Antibody variants against a PPOX class F420-dependent oxidoreductase

The target is a PPOX class F420-dependent oxidoreductase from Chloroflexota.

Target sequence: MANTSAFAALEAHQYINLATFRKTGAAVPTPVWFALEGDCLYILTIHDSGKVKRIRNNPQVTMVPSDSRGSELAGTPTLSGNATIVPFDKQGPGHRALRAKYGWMYSAFGLIWQVRRLTPVIIEVRP

Starting antibody Fv, numbered sequentially along each chain: VH: QVQLVQSGAEVKKPGSSVKVSCKASGYTFDDQAISWVRQAPGQGLEWIGGILPSIDLTNYNAKFQGRVTITVDKSTTTAYMELSSLRSEDTAVYFCAREIFIFKSASLDVWGQGTTVTVSS VL: DIQMTQSPSSLSASVGDRVTITCKASQSIYILLAWYQQKPGKAPKFLIYAASNLHSGVPDRFSGSGSGTDFTLTISSLQPEDFATYFCQQDAGAEYTFGQGTKLEIK

Folding the sequences together gives this model.
């Protein structure tokens, strides 16, 4: 059977524009790396970022495939999800999936954040 | 079609440096990392390091840290690997390879033809 | 630093044979293992990602299996073009490392 995950359309892409929403309803898109595991989508970020603050206020998000600059790819769908902020966990599915997809680049970001004493968190997006 | 074309063979003396180029075409250069891998005569493959052009993010094999610099020129879609303080054991074929990000994994899907670097007195 | 050990170092086989090449990681790498084929004088060719997934265009006689520390590449019925050196590569660590290679020769 074909993959029936709600986020399957994102599978072959390296970046998405993750839109989070201000209290006013205005969308704030940011290009992010992401990885799929099970029915969920995972994003690594820092705990005091704007997207984390917006998600804590409004957990609804949209996702569309993009390039690294956030230019959306023509003919691709916009998907919706419900985001939660979970603690970073080296044994968790988010860390594992992102590490697998992005290889040494994921590790290099982690090291930079560790040296800069930035606190990582995971955005977990469900259908 | 995606293609990586490398600069020609080099013969170098110990203590000198070499800079190998890797011209990329057929894809959006900024969005995919380039890795450098070498192979000494009759030996296996050894990862040297890589670069993601969009943000100039680099990582190096600890064995080469301090002797290697990997850079890109986005305007010419060309990656460079410079190895300094050359020794005879640096004699090898040097490959560049593109990383592709496929579900759950990163892999080196397209390789350059290789550049032979010979370090001899 | 994750070390990858392949066995055997070399193998002689005939066209039509089934062969198995193994790769062992010094620590668990989950499924984060790729396989490459290299012919003399050529760059490596990408075969398998994430332990068991065939890259586009790779014949289905190639298969990969394993997780954790022990991995296997199997060729179910050797063809003349399959005589080459095979490398595994882990992408779980901060640095990529390769196995030392397995040379597959015609008997």
């Amino acid at each position: 059977m074909a993959n029936t995950s709600a986020f399957a359309a994102l599978e072959a892409h390296q970046y998405i524009n993750l839109a989070t929403f201000r209290k006013t309803g205005a969308a704030v898109p940011t290009p992010v790396w992401f990885a799929l595991e099970g029915d969920c989508l995972y994003i690594l970020t820092i705990h005091d970022s704007g997207k984390v603050k917006r998600i804590r206020n409004n957990p609804q998000v949209t996702m569309v495939p993009s390039d690294s600059r956030g230019s959306e790819l023509a003919g691709t769908p916009t998907l919706s999800g419900n985001a939660t902020i979970v603690p970073f966990d080296k044994q968790g599915p988010g860390h594992r999936a992102l590490r697998a997809k992005y290889g040494w680049m994921y590790s290099a970001f982690g090291l930079i954040w560790q040296v800069r004493r930035l606190t990582p968190v995971i955005i977990e997006v469900r259908p | 079609q995606v293609q990586l074309v490398q600069s020609g063979a080099e013969v170098k003396k110990p203590g000198s440096s070499v800079k190998v180029s890797c011209k990329a075409s057929g894809y959006t250069f900024d969005d995919q990392a380039i890795s450098w891998v070498r192979q000494a005569p009759g030996q296996g493959l050894e990862w040297i390091g890589g670069i993601l052009p969009s943000i100039d993010l680099t990582n190096y094999n600890a064995k080469f840290q301090g002797r290697v610099t990997i850079t890109v020129d986005k305007s010419t879609t060309t990656a460079y690997m410079e190895l300094s303080s050359l020794r005879s054991e640096d004699t090898a074929v040097y490959f560049c390879a593109r990383e592709i990000f496929i579900f759950k994994s990163a892999s080196l899907d397209v390789w350059g033809q290789g550049t032979t670097v010979t370090v001899s007195s | 630093d994750i070390q990858m050990t392949q066995s055997p170092s070399s193998l002689s086989a005939s066209v039509g044979d089934r062969v198995t090449i193994t790769c062992k990681a010094s620590q668990s790498i989950y499924i984060l293992l790729a396989w490459y084929q290299q012919k003399p004088g050529k760059a490596p060719k990408f075969l398998i990602y994430a332990a068991s997934n065939l890259h586009s265009g790779v014949p289905d006689r190639f298969s990969g299996s394993g997780s954790g520390t022990d991995f296997t590449l199997t060729i179910s019925s050797l063809q003349p073009e399959d005589f080459a050196t095979y490398f595994c590569q882990q992408d779980a660590g901060a640095e990529y490392t390769f196995g030392q290679g397995t040379k597959l020769e015609i008997k």

All structures and binding outcomes described here come from computation, and none has been measured.

Q: How does the starting design fare with histidine in place of VH Gln32, in CDR-H1?

A: The variant ranks better and becomes the parent, the design that receives further edits. Both side chains only graze target Gln14, so the benefit may be indirect: the backbones of VH Asp31 and VH Phe101 gain hydrogen bonds to target Tyr15 and Gln14, respectively.

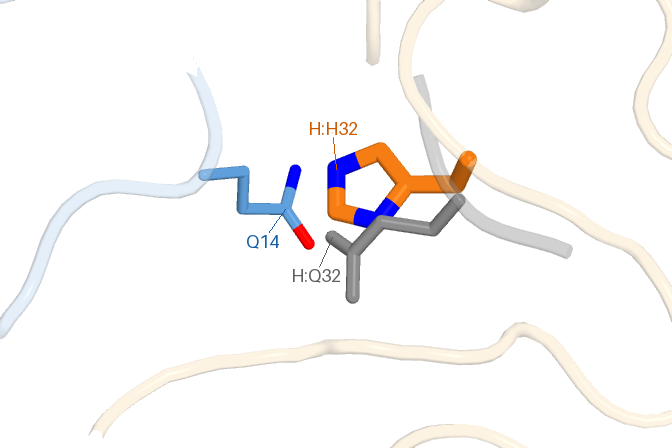
Histidine in place of VH Gln32 near target Gln14, with the old side chain gray, the new one orange and the target blue. Each close-up shows one of several predicted models, with close polar atoms joined by dashes; the text counts only contacts that most of the models share.

Q: What follows from serine in place of VH Ile100, in CDR-H3?

A: Predicted binding is weaker, and the parent stays. A marginal contact with target Gln14 disappears, as do the newly gained hydrogen bonds. The larger hydrophobic side chain may help hold the loop in shape.

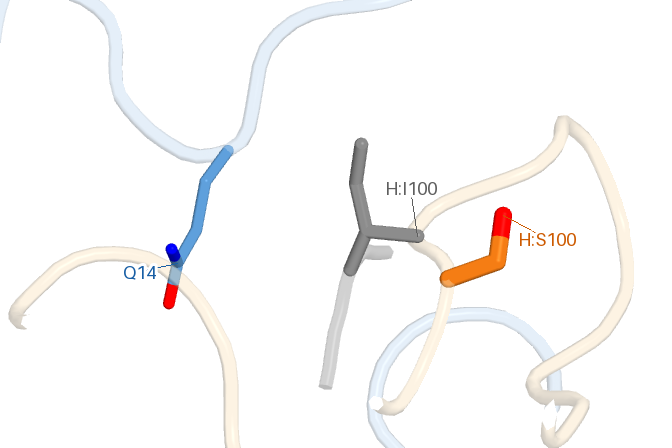
Serine in place of VH Ile100, near target Gln14.

Q: What about threonine in place of VL Asp91, in CDR-L3?

A: This variant ranks far better and is carried forward. Threonine only skims target Gly103, but VL Tyr96 now rests against that residue, while VH Lys104 loses its salt bridge to target Glu37. Removing a poorly paired charge may help, though the contacts do not explain so large a gain.

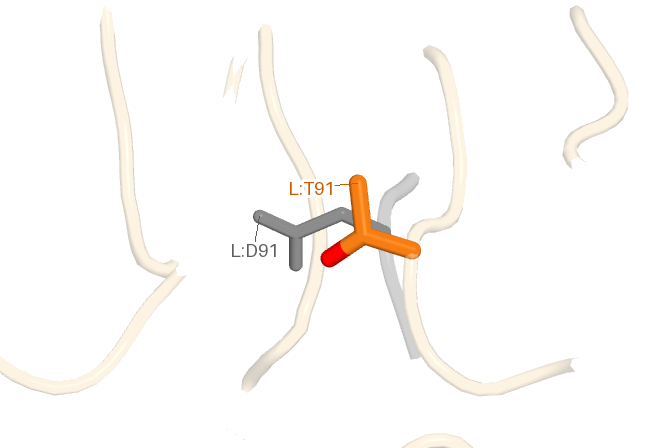
Threonine in place of VL Asp91, with no target residue close enough to draw.

Q: What happens with leucine in place of VH Ala33, alanine in place of VH Leu52, glycine in place of VH Ser105 and alanine in place of VL Gly93?

A: Predicted affinity is far lower, so the parent is kept. In the parent, VH Ala33 and VH Leu52 both lie against target Met105, and resizing them may spoil that fit. The variant cannot be placed reliably on the target, leaving its contacts unknown.

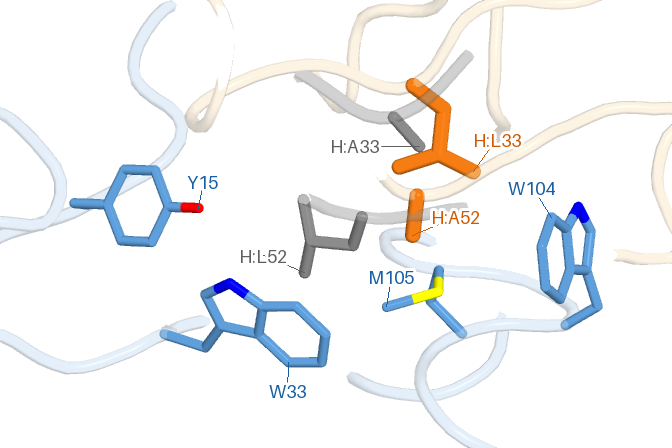
Alanine in place of VH Leu52 and leucine in place of VH Ala33, with target Tyr15, Trp33, Trp104 and Met105.

Q: How does a variant rank with tryptophan in place of VH Asp30, leucine in place of VH Ser35, histidine in place of VH Phe103 and valine in place of VL Asn53?

A: It ranks far worse and is dropped. Tryptophan touches target Arg69 but cannot keep the aspartate's salt bridge. VH Leu35 presses against target Trp104 while VH Trp47 loses contact there, which suggests crowding. No single edit can be blamed.

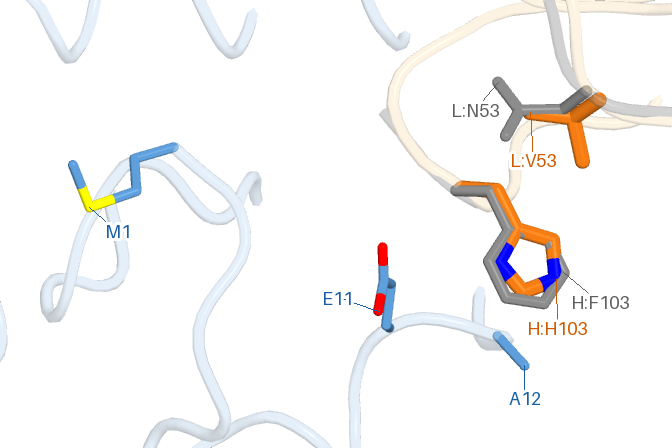
Histidine in place of VH Phe103 and valine in place of VL Asn53, with target Met1, Glu11 and Ala12.

Q: What does phenylalanine in place of VH Lys104, in CDR-H3, do?

A: Predicted binding is far weaker, and the parent stands. The lysine lightly contacts target Glu11, Leu36, Ala100 and Lys101. A rigid aromatic ring may suit this partly charged patch poorly, but there is no dependable model of the new complex to confirm that.

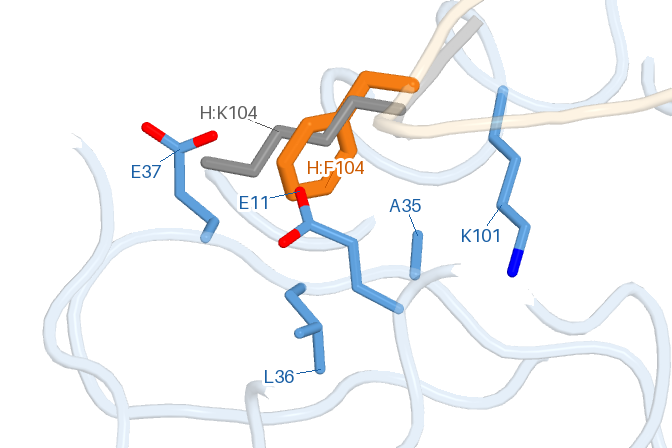
Phenylalanine in place of VH Lys104, with target Glu11, Leu36, Glu37 and Lys101.

Q: What comes of alanine in place of VL Leu32 together with tyrosine in place of VL Ala92?

A: The pair outperforms the parent in silico, and both edits are kept. Tyrosine preserves the backbone hydrogen bond to target Arg99 and spreads against target Arg96, Arg99 and Ala100. VL Ala32 still meets target Ala100 and may leave room for the ring, although the edits are not tested separately. VL Tyr30 gains a hydrogen bond to target Glu37.

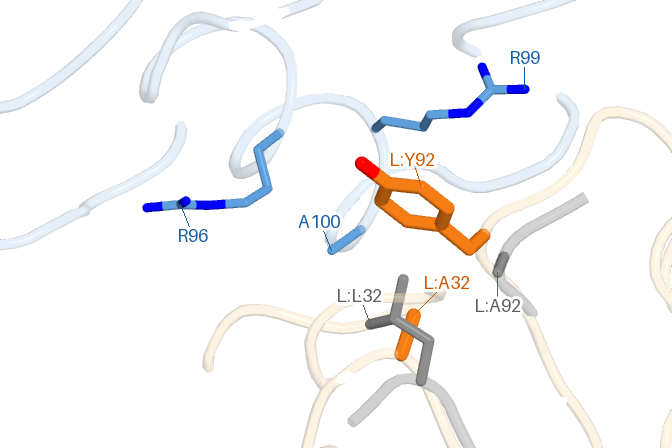
Tyrosine in place of VL Ala92 and alanine in place of VL Leu32, with target Arg96, Arg99 and Ala100.

Q: What about asparagine in place of VH Asp30, glycine in place of VH Phe103, serine in place of VL Gly93 and proline in place of VL Ala94?

A: The variant underperforms in silico and is set aside. The salt bridge to target Arg69 goes, along with the phenylalanine's packing against target Glu11 and Ala12. Proline fits more closely against target Trp104 and Ser107, apparently without making up the difference.

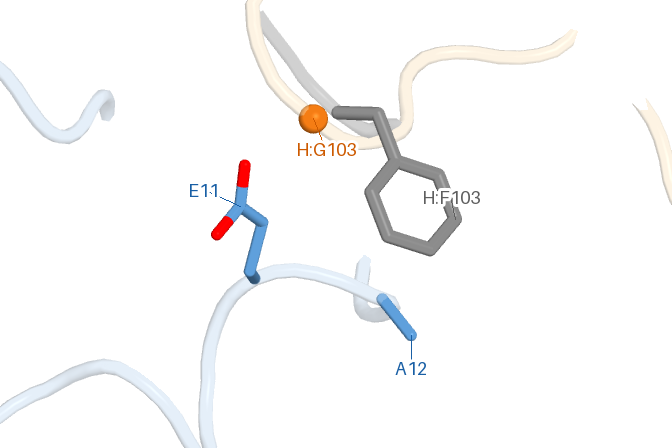
Glycine in place of VH Phe103, with target Glu11 and Ala12.

Q: What results from tyrosine in place of VH His32, leucine in place of VH Ile100, histidine in place of VH Phe101 and glycine in place of VH Phe103?

A: Predicted affinity is higher, making this the new parent. VH Tyr32 trades a hydrogen bond to target Gln14 for packing, and VH Leu100 remains hydrophobic and peripheral. VH His101 keeps a ring against target Gln14, Tyr102 and Met105 while adding a hydrogen bond to the backbone of target Lys101. VH Gly103 retains the backbone bond to target Glu11, and VH Lys104 regains its salt bridge. The credit belongs to the set.

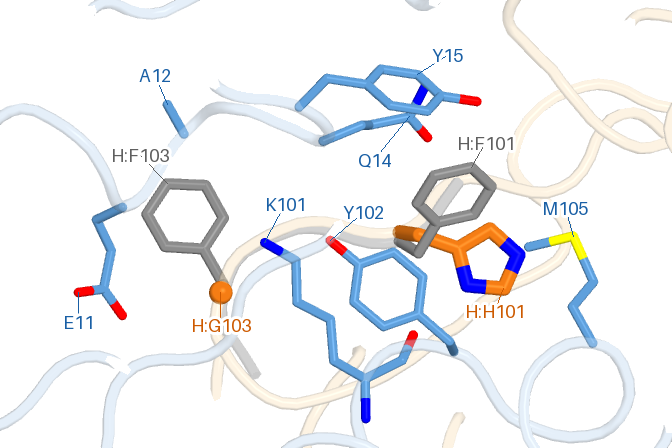
Histidine in place of VH Phe101 and glycine in place of VH Phe103, with target Glu11, Gln14, Lys101, Tyr102 and Met105.

Q: How does the parent respond to threonine in place of VH Tyr32, histidine in place of VH Ile102, valine in place of VH Gly103 and glutamate in place of VL Tyr92?

A: The variant is expected to be a far weaker binder and is dropped. VH Thr32 loses contact with target Gln14, and VH Val103 lacks the backbone bond to target Glu11. VH His102 reaches target Gln14, and VL Glu92 exchanges aromatic packing for a salt bridge with target Arg99, but the losses seem to dominate.

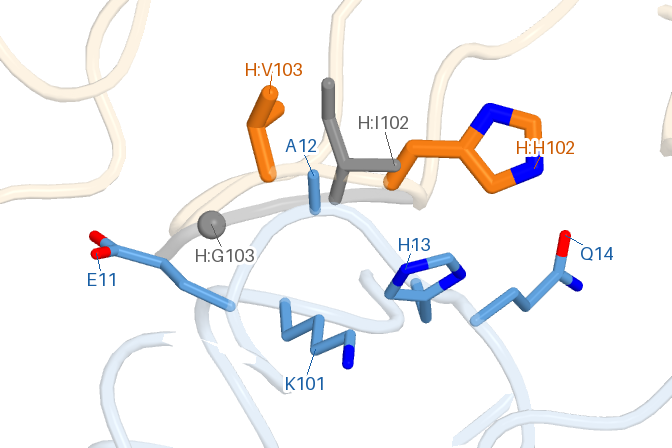
Histidine in place of VH Ile102 and valine in place of VH Gly103, with target Glu11, Ala12, His13 and Gln14.

Q: What does isoleucine in place of VH Lys104 do?

A: It ranks worse, so lysine stays. Isoleucine only brushes target Leu36, Ala100 and Lys101 and cannot pair with target Glu37. As with phenylalanine, removing a flexible positive side chain near acidic residues is a plausible cost.

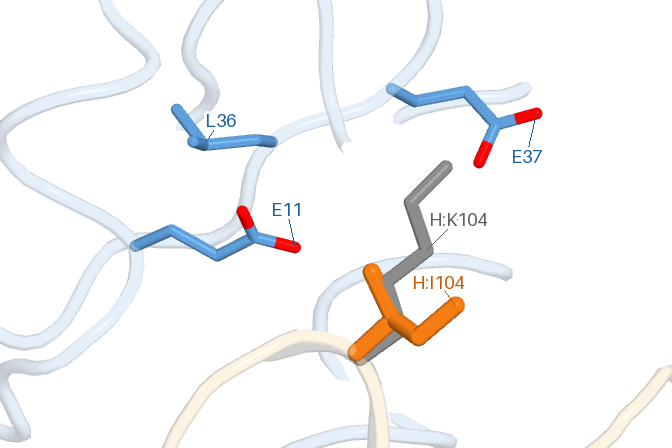
Isoleucine in place of VH Lys104, with target Glu11, Leu36 and Glu37.

Q: What happens with tyrosine in place of VH Ser54, isoleucine in place of VH Asn59, arginine in place of VH Gly103 and aspartate in place of VH Lys104?

A: Predicted binding is weaker, and the parent is retained. Tyrosine settles against target Arg69, isoleucine maintains contact with target Trp104, and arginine forms a salt bridge with target Glu11. Aspartate, however, puts a negative charge beside target Glu37, and turning attraction into repulsion may outweigh those gains.

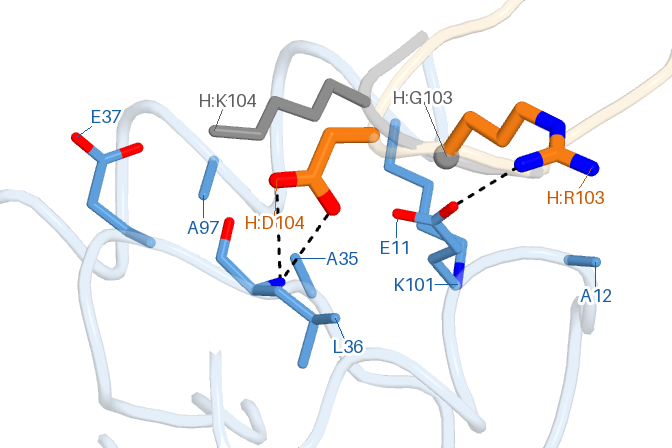
Aspartate in place of VH Lys104 and arginine in place of VH Gly103, with target Glu11, Leu36 and Glu37.

Q: How does asparagine in place of VL Gly93, in CDR-L3, compare?

A: It ranks about the same and is not adopted. Either residue makes only glancing contact with target Arg99, Gly103, Trp104 and Ser107, so the amide appears to add little.

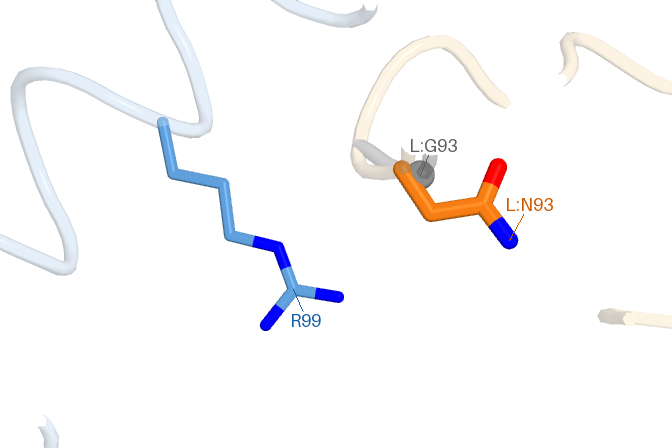
Asparagine in place of VL Gly93, near target Arg99.

Q: What about phenylalanine in place of VH Leu57, in CDR-H2?

A: Predicted affinity is essentially unchanged, and leucine remains. Both side chains cover target Trp104, Ala108 and Phe109. The ring reaches target Ile112 but gives up target Met105, seemingly an even trade along this hydrophobic helix.

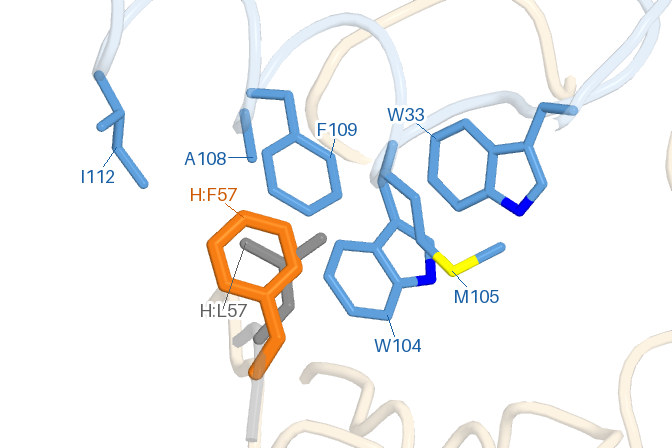
Phenylalanine in place of VH Leu57, with target Trp104, Met105, Ala108, Phe109 and Ile112.

Q: What follows from threonine in place of VH Ser35, in CDR-H1?

A: The variant performs about as well in silico, and the parent stays. Like serine, threonine scarcely reaches target Trp104, so its extra methyl group seems tolerated without benefit.

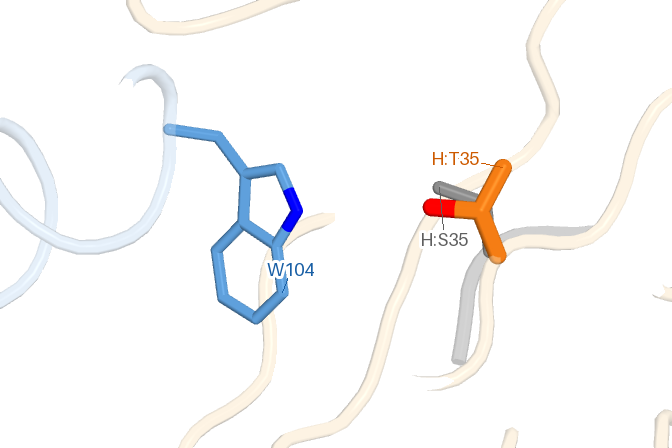
Threonine in place of VH Ser35, near target Trp104.

Q: What does valine in place of VH Asp31, in CDR-H1, do?

A: The variant is expected to be a weaker binder, so aspartate is kept. Valine lies against target Tyr15 and keeps the backbone bond there, but the hydrogen bonds to target Ser68 and Gln14 vanish. They appear to matter more than relieving the like-charge approach to target Asp67.

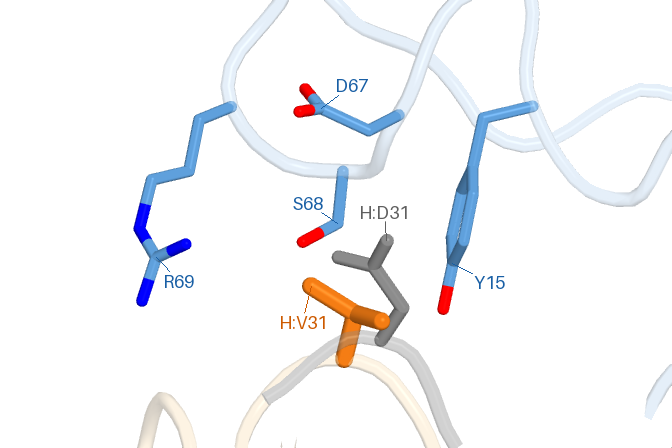
Valine in place of VH Asp31, with target Tyr15, Asp67, Ser68 and Arg69.

The best design overall carries VH Tyr32, Leu100, His101 and Gly103 with VL Ala32, Thr91 and Tyr92. It ranks far better than the start, and its interface is predicted with confidence.

Final sequence: VH: QVQLVQSGAEVKKPGSSVKVSCKASGYTFDDYAISWVRQAPGQGLEWIGGILPSIDLTNYNAKFQGRVTITVDKSTTTAYMELSSLRSEDTAVYFCARELHIGKSASLDVWGQGTTVTVSS VL: DIQMTQSPSSLSASVGDRVTITCKASQSIYIALAWYQQKPGKAPKFLIYAASNLHSGVPDRFSGSGSGTDFTLTISSLQPEDFATYFCQQTYGAEYTFGQGTKLEIK

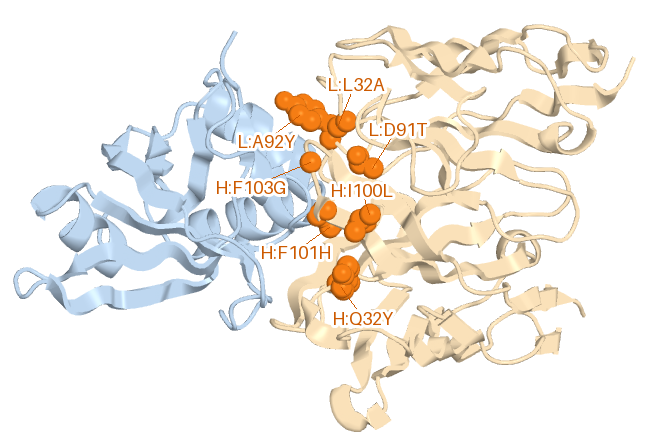
The whole final complex, with the target pale blue, the binder pale orange and side chains that differ from the start as orange spheres.

The predictions favor a largely hydrophobic and aromatic cover for target Trp104, Met105 and Phe109, supplied by VH Trp47, Leu52, Ile55 and Leu57 and VL Tyr96, with VH Glu99 hydrogen bonding to target Trp104. Around it they favor matched polar partners: VH Asp30 for target Arg69, VH Asp31 for target Ser68 and VH Lys104 for target Glu37. Neutral threonine is preferred to aspartate at VL 91. In combination, rings at VH 32 and 101 do well with a backbone bond from VH 103 to target Glu11, as does tyrosine at VL 92 with alanine at VL 32.

The predictions disfavor hydrophobic or acidic residues at VH 104, serine at VH 100 and valine at VH 31. Less certainly, because the edits come in groups, they also argue against removing the charge at VH 30 or resizing VH 33 and 52 beside target Met105.